# Side-chain swaps in a minibinder for a Mucorales GSKIP domain-containing protein

The target was a GSKIP domain-containing protein from Mucorales.

Target sequence: MRKKASLTEELDAITRDYDYGIVPCSATVFVLDEINHLGRLDLTLLEGVMIIVEVNREGYKVTSCSALHNSILAMETSRNISFSLNVVYDSMETLLMSVSPLYCERLERFLLERIFNDPTLSASSSSPASTSDSIPPQQPHPQHNTTA

Starting binder sequence: NEELLALLRIFRRLRRAFMAAISKDAERARIYRKALSELLRFILEALSSDEEEIREFVEEAKRRFSRIAEEAEEEARRRRRR

Predicted starting complex, target first:
């Protein structure tokens, strides 16, 4: 069962949350129809392909793609996407993984960084950081730290 | 953390298999893409869960996805040996 963010909130999050794996700042909403739960945005894949993504009640799909230059990578990527237009995915991540091998590579790095840079997760691995924290307070950073 | 890293290693193996298959074997590419998508969901849930739930997600993911990754690598080795 999905929790509801409004469509506006969902599209806004999409414009921010995938910059690690697409051309940064390229995701732009150009249709927002709350009544019909229909959103459309364009974005540019790292392969040099612009796609239009439609968000609706069924999920996420690519409705159009266009290579921005004649490189072999952009042309092959655009061709492969054209065989899967209008396939519905259940998340933006799944959509991007399906159309952009470079997104998959960046996603792997992004997840790795979250694991190592998230103090909660890092502390969990070496001590019971979620002891509910256990915060002593002050400020966690300045530390001294590090006592275990 | 080490549990999460184990999932990320499985993810990496499946990603490599997907990239190798995407232009050669559409059916295998679809299998690997579906596995990557499902594994990503496990990883994202684990990243927002407490330690006990993380362990459960990791064990289920290992059970479901390690065999697919192993078979994918074995298949890639067979194709290279030719």
């Amino acid at each position: 069962m999905r929790k509801k963010a409004s469509l506006t909130e969902e599209l806004d999050a999409i414009t921010r949350d995938y910059d690690y794996g697409i051309v940064p700042c390229s995701a732009t909403v150009f249709v927002l129809d709350e009544i019909n739960h229909l959103g459309r945005l364009d974005l540019t894949l790292l392969e040099g392909v612009m796609i239009i993504v439609e968000v609706n009640r069924e999920g996420y799909k690519v409705t159009s793609c266009s290579a921005l230059h004649n490189s072999i990578l952009a042309m092959e990527t655009s061709r492969n996407i054209s065989f899967s237009l209008n396939v519905v995915y259940d998340s933006m991540e799944t959509l991007l993984m399906s159309v952009s091998p470079l997104y998959c590579e960046r996603l792997e790095r992004f997840l790795l960084e979250r694991i190592f840079n998230d103090p909660t997760l890092s502390a969990s691995s070496s001590s019971p950081a979620s002891t509910s924290d256990s915060i002593p307070p002050q400020q966690p950073h300045p530390q001294h730290n590090t006592t275990a | 953390n080490e549990e999460l890293l184990a999932l990320l290693r499985i993810f990496r193996r499946l990603r490599r298999a997907f990239m190798a298959a995407i232009s050669k074997d559409a059916e295998r590419a679809r299998i690997y893409r579906k596995a990557l998508s499902e594994l990503l969901r496990f990883i994202l849930e684990a990243l927002s869960s407490d330690e006990e739930e993380i362990r459960e997600f990791v064990e289920e993911a290992k059970r479901r996805f390690s065999r697919i990754a192993e078979e994918a690598e074995e298949e890639a080795r067979r194709r290279r040996r030719r």

All structures and binding effects were computed rather than measured, and may be mistaken.

## The first helix and its neighbours

The first mutant swapped R to Y at position 12, in the binder's first helix, where arginine lay against the target's E108 and formed a salt bridge with it. The predicted interaction suffered severely, and the starting design remained the parent. No reliable complex emerged, probably because tyrosine could not replace the positive charge facing the glutamate.

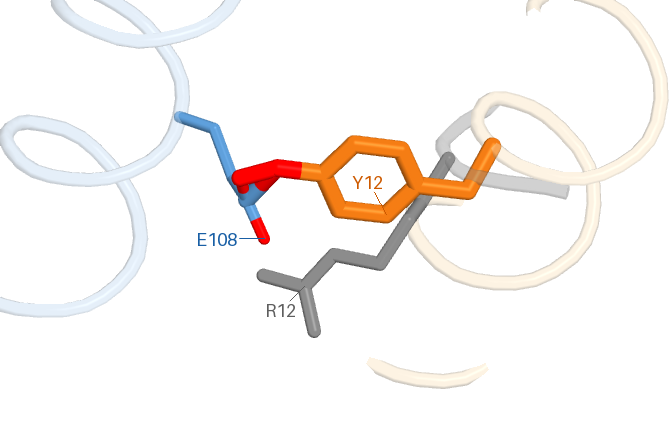
R to Y at position 12 beside the target's E108, with the old side chain gray, the new one orange and target residues blue. The close-ups each come from a single predicted structure, whose polar contacts are dashed; the text follows the consensus of the predictions, so the two can differ.

At the binder's N-terminus, N1 only grazed the target's I115. Swapping N to S at position 1 produced no real shift in predicted binding, and the parent was kept. Serine met the target's L121 and shared a backbone hydrogen bond with it, but contacts at a flexible chain end may be worth little.

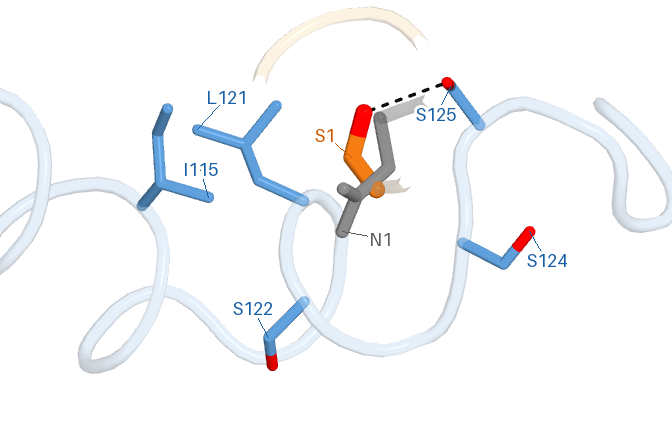
N to S at position 1, with the target's I115, L121 and S122.

The next mutant combined L to V at position 5, which rested on the target's F116, with L to M at position 47, a second-helix site lightly touching the target's L111, R114 and I115. Modelled binding moved neither up nor down, and neither swap was retained. Valine scarcely reached F116 while methionine settled against R114 and I115, so a small loss may have offset a small gain.

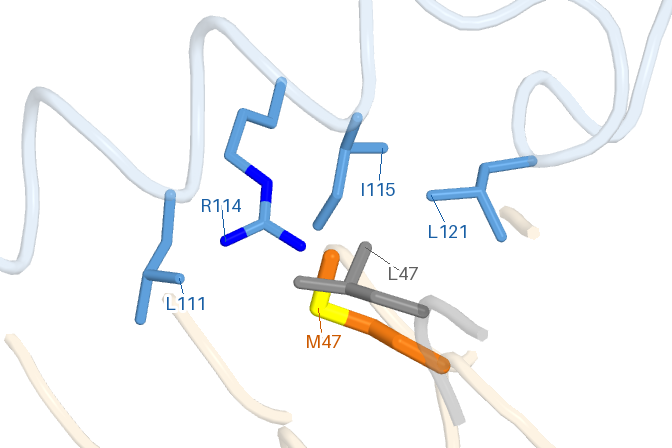
L to M at position 47, with the target's L111, R114, I115 and L121.

Three swaps came together: N to H at position 1, R to F at position 15 and F to S at position 18. On the target, the asparagine had grazed I115, the arginine had contacted C104 and E105 and paired with E108, and the phenylalanine had brushed M97 and S98. The mutant's predicted grip was looser, and it was discarded. It gave no dependable pose, and the loss could not be assigned to any one swap.

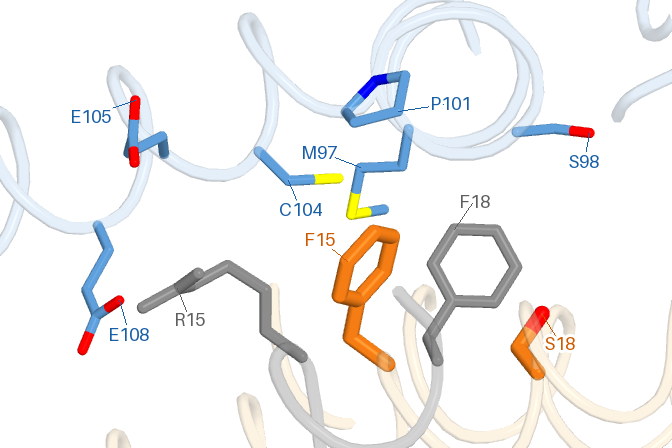
R to F at position 15 and F to S at position 18, with the target's M97, S98, C104, E105 and E108.

## Polar contacts around the target's E93 and C104

Another mutant carried M to H at position 19, L to R at position 44 and E to F at position 75. The methionine lay on the target's P101, the leucine skimmed its E93, L111 and R114, and the third-helix glutamate had no lasting target contact. The predicted outcome was a gain of affinity, and this mutant became the parent. The binder's H19 stayed on P101, R44 formed a salt bridge with E93, and F75 made no steady contact, while S37 lost its packing against the target's T94. The new charge pair was a plausible contributor, but no swap was tested alone.

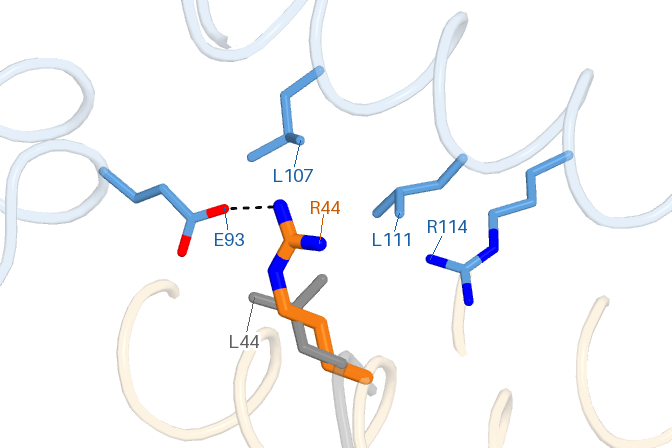
L to R at position 44, with the target's E93, L107, L111 and R114.

This parent received R to Q at position 15, R to Q at position 44 and E to K at position 51. The binder's R15 had touched the target's C104 and paired with E105 and E108, R44 had paired with the target's E93, and E51 had no stable partner. The modelled interaction suffered, so the parent stood. Q15 kept only C104, while Q44 and K51 made glancing contact with the target's E93 and T120, respectively. The lost salt bridges may have mattered, though their separate costs were unresolved.

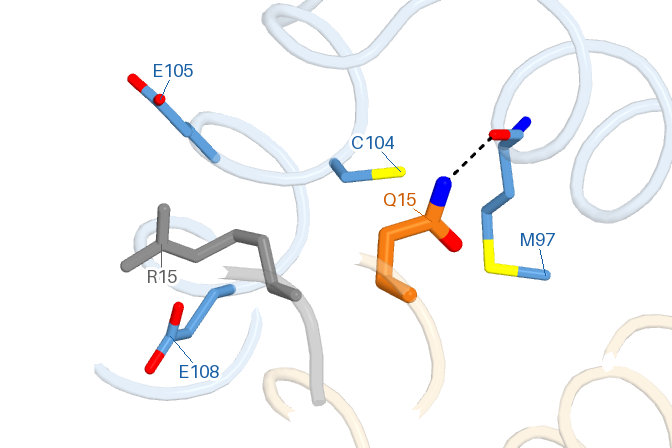
R to Q at position 15, with the target's M97, C104, E105 and E108.

The swap of R to S at position 15 was made alone, replacing the arginine that reached the target's C104, E105 and E108. It brought an improvement in predicted binding and was carried forward. Serine contacted only C104, so the arginine's salt bridges had been dispensable. A small side chain perhaps let the helix sit more comfortably against the target.

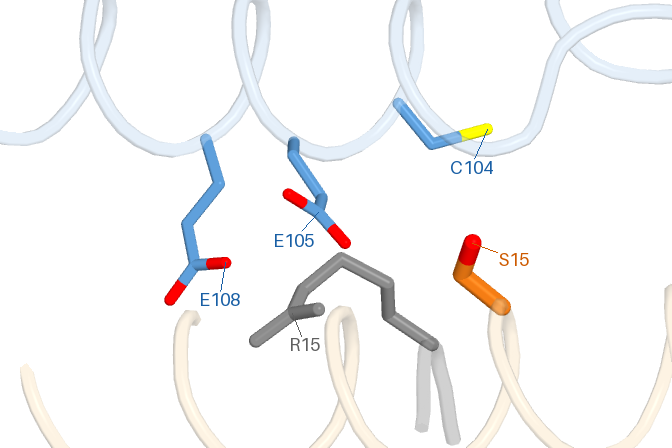
R to S at position 15, with the target's C104, E105 and E108.

## The second and third helices

In the binder's third helix, I to R at position 54 replaced a side chain that just reached the target's L121. According to the model, binding moved upward, and the mutant became the parent. Arginine lay against L121, and the binder's L47 gained packing against the target's R114. The long hydrocarbon stem of arginine probably offered reach that isoleucine lacked.

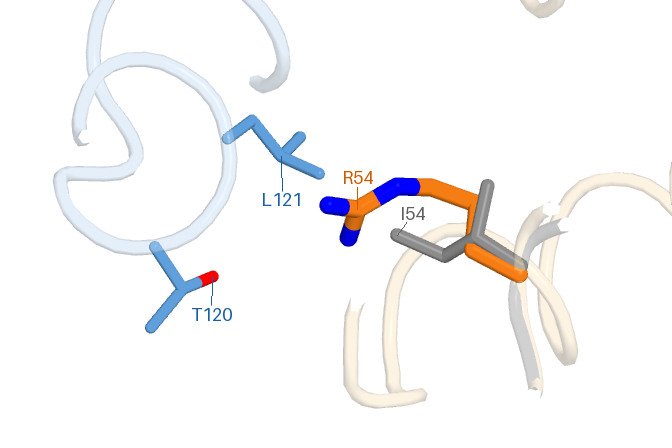
I to R at position 54, with the target's T120 and L121 and the old binder laid onto the new pose.

The second helix then took L to M at position 40 and L to R at position 47. These leucines had rested, respectively, on the target's E93, M97 and L107 and on its R114 and I115. The computed grip was far looser, and both swaps were dropped. M40 kept M97 and L107 but traded E93 for the target's L111, while R47 lost I115 and brought a positive charge close to R114. Repulsion was a likely cause, although the methionine could have contributed.

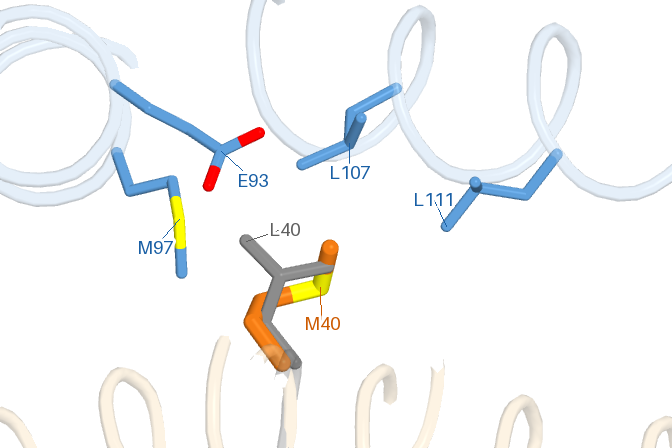
L to M at position 40, with the target's E93, M97, L107 and L111.

A further mutant joined F to H at position 18, S to G at position 23 and L to F at position 40. The old residues contacted, in turn, the target's S98, its F83, and its E93, M97 and L107. The prediction was a loss of affinity, leaving the parent in place. H18 and F40 kept the same partners, but the loop residue G23 hardly reached F83, and the binder's R44 lost its bridge to E93. Either the bulkier ring at position 40 or a more flexible loop might have disturbed the fit.

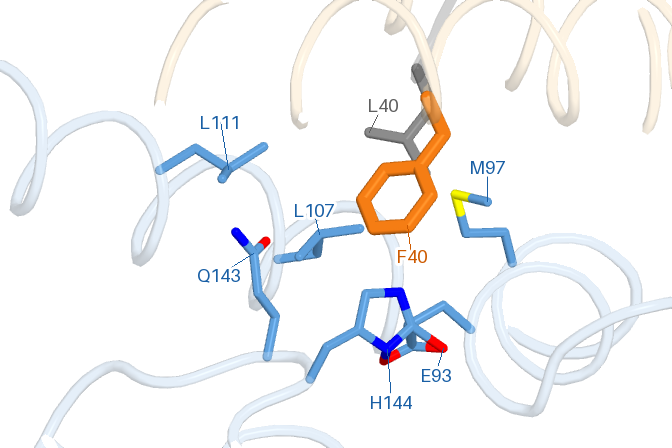
L to F at position 40, with the target's E93, M97, L107 and L111.

## The edges of the hydrophobic contact

Near the start of the first helix, L to Y at position 4 replaced a leucine nestled against the target's I115 and L121. The predicted interaction suffered, and leucine was retained. Tyrosine held I115 but lost L121, suggesting that a flat ring with a polar tip fitted these aliphatic residues less well.

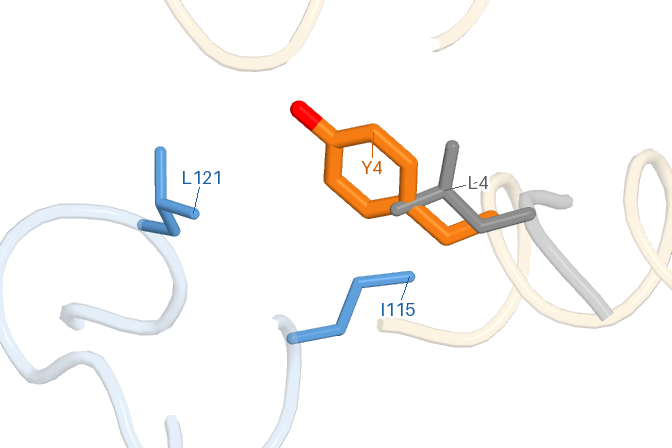
L to Y at position 4, with the target's I115 and L121.

Swapping F to A at position 18 removed a ring that leaned on the target's S98. Predicted binding showed no appreciable shift, and the parent was unchanged. Alanine made no lasting target contact, while the binder's I22 gained one with the target's F83. The ring apparently added little, or the new contact compensated for it.

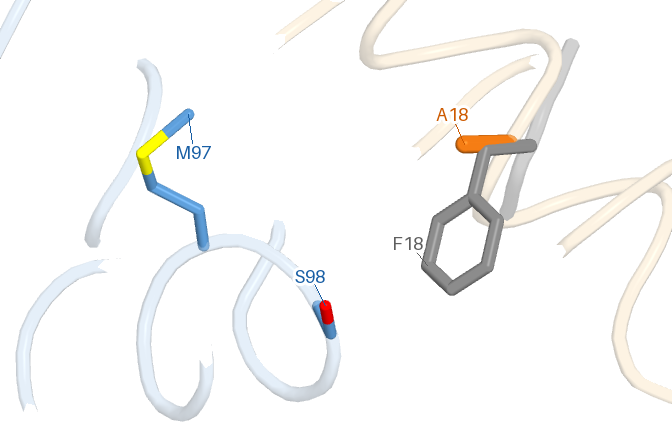
F to A at position 18, with the target's M97 and S98.

The swap of S to P at position 23, in the loop touching the target's F83, was paired with R to E at position 44, which had bridged to the target's E93. Modelled binding moved neither up nor down, and the pair was not adopted. Proline brushed the target's N80 and F83, the binder's I22 again met F83, and E44 sat near the like-charged E93. Tolerance of this charge reversal suggested that the bridge was not essential, unless the loop change masked its loss.

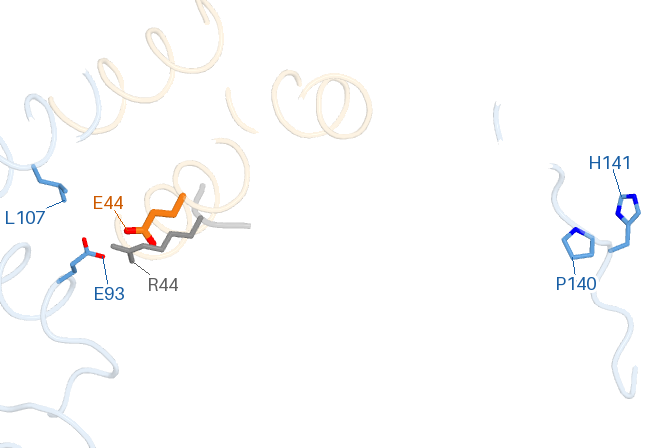
R to E at position 44, with the target's E93 and L107.

In the second helix, I to V at position 43 accompanied S to P at position 48, where the old residues had only slight contact with the target's L111 and R114, respectively. The predicted grip was much looser, and the mutant was set aside. It could not be placed on the target with confidence. Proline lacks the backbone NH used in helical hydrogen bonding and may have distorted the helix, though the valine's role was not separated.

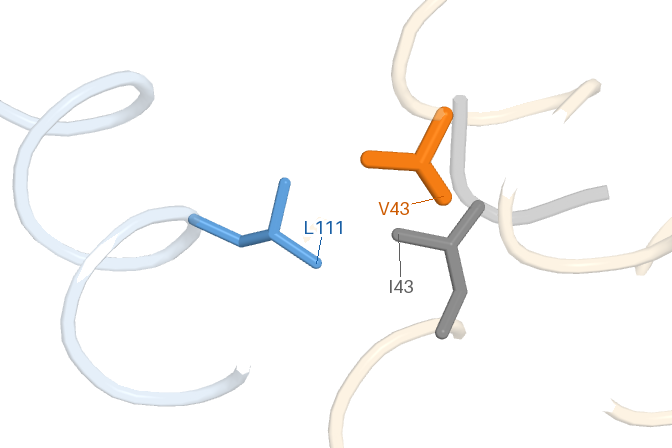
I to V at position 43, with the target's L111.

The next mutant had N to K at position 1, which grazed the target's I115, and L to Y at position 47, which lay on its R114 and I115. A loss of affinity was predicted, and the parent was kept. K1 touched the target's L121 and hydrogen-bonded to S122. Y47 spread over the target's R114, I115, D118 and L121, hydrogen-bonding to R114 and D118. However, the binder's F11 lost the target's L107, so the gains at the edge may have come at the expense of central packing.

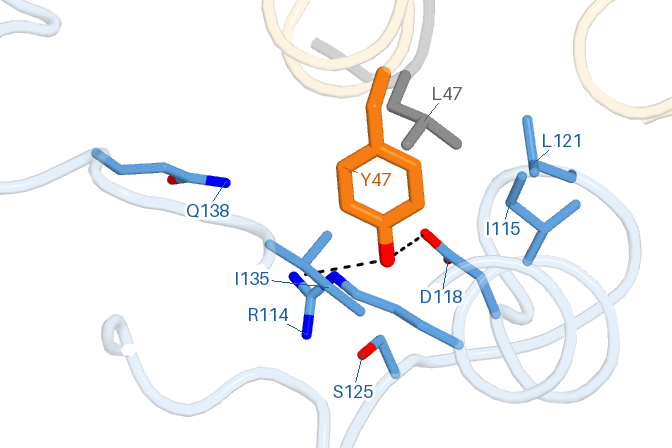
L to Y at position 47, with the target's R114, I115, D118 and L121.

## Contacts near the target's S98 and C104

The binder's ring resting on the target's S98 was replaced by F to D at position 18. The computed interaction suffered, and the swap was not kept. Aspartate only skimmed the target's M97 and S98, although the binder's L5 gained contact with the target's F116 and H19 hydrogen-bonded to the S98 backbone. Since alanine had been tolerated, the penalty probably came from an unpaired negative charge rather than the missing ring.

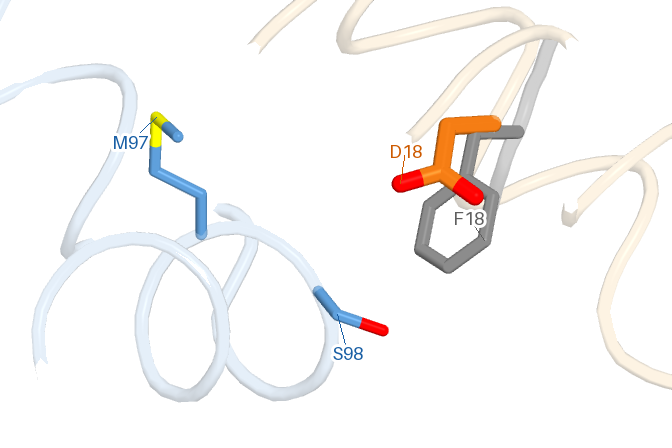
F to D at position 18, with the target's M97 and S98.

Combining I to M at position 10, which had no steady target contact, with R to Q at position 33, which lay against the target's Y89, gave an improvement in predicted binding. This mutant became the parent. M10 also lacked a lasting partner, whereas Q33, in the second helix, hydrogen-bonded to the target's S98, and the binder's L5 gained packing against the target's F116. The neutral amide plausibly suited the serine, but an indirect effect of methionine could not be excluded.

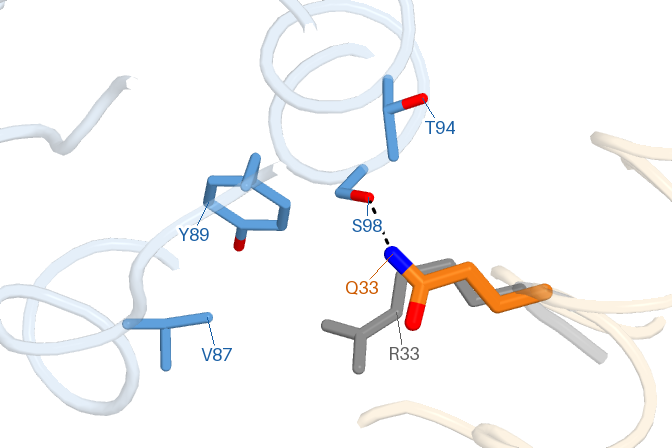
R to Q at position 33, with the target's Y89, T94 and S98.

The swap of S to M at position 15 enlarged the side chain facing the target's C104. In the model, binding moved sharply downward, and serine was retained. Methionine still touched C104, the binder's Q33 gained contact with the target's Y89 and T94, and the binder's I43 met the target's L111. However, the binder's F11 lost the target's E108. The added bulk probably shifted the first helix, without the salt bridges that had helped arginine offset its size.

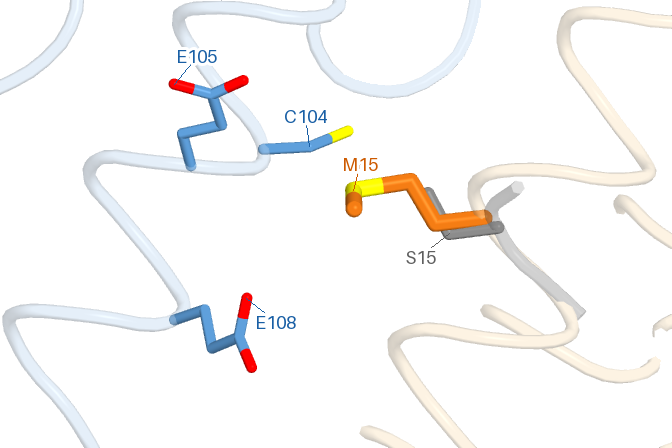
S to M at position 15, with the target's C104, E105 and E108.

Another mutant combined F to N at position 11, whose ring lay on the target's M97, L107 and E108, with S to Y at position 15, opposite the target's C104. Its predicted grip was far looser, and the parent stood. N11 kept only a faint contact with M97, while Y15 touched the target's C104 and E105 and hydrogen-bonded to E108. Lost hydrophobic packing and crowding at position 15 could both have contributed.

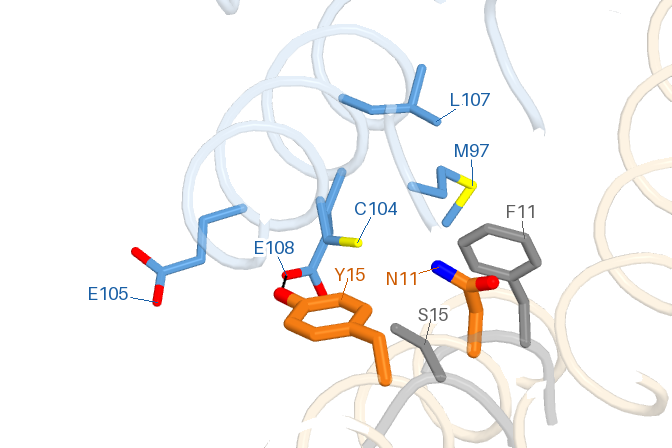
S to Y at position 15 and F to N at position 11, with the target's M97, C104, E105, L107 and E108.

## The interface as a whole

The best design was the parent that carried M10, S15, H19, Q33, R44, R54 and F75. It was predicted to bind far better than the starting design, and its interface was modelled with confidence.

Final binder sequence: NEELLALLRMFRRLSRAFHAAISKDAERARIYQKALSELLRFIREALSSDEEERREFVEEAKRRFSRIAEEAEEFARRRRRR

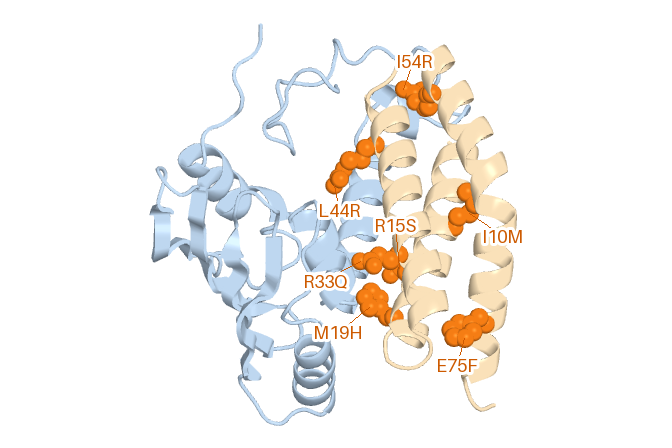
The whole final complex, with the target pale blue, the binder pale orange and side chains that differ from the start as orange spheres.

The predictions favored a hydrophobic core in which the binder's L4, L5 and L8 covered the target's L111, L112, I115, F116 and L121, its F11 and L40 covered M97 and L107, and its L47 lay on R114 and I115. L8 was never varied, and swaps at positions 5, 11, 40 and 47 came only in combination, so their individual requirements remained uncertain.

Around this core, single swaps supported arginine at binder position 12 opposite the target's E108, a small serine at 15 against C104, and a long arginine at 54 reaching L121. Combined swaps gave weaker support for histidine at 19, which met the target's P101 and hydrogen-bonded to the M97 backbone, glutamine at 33 beside S98, and arginine at 44 beside E93.

The predictions disfavored tyrosine at binder positions 4 and 12, bulky neutral residues at 15 and negative charge at 18. Less certainly, they argued against a small polar residue at 11, positive charge at 47 and proline within the second helix. Overall, they favored preserving the central packing over adding contacts at its edge.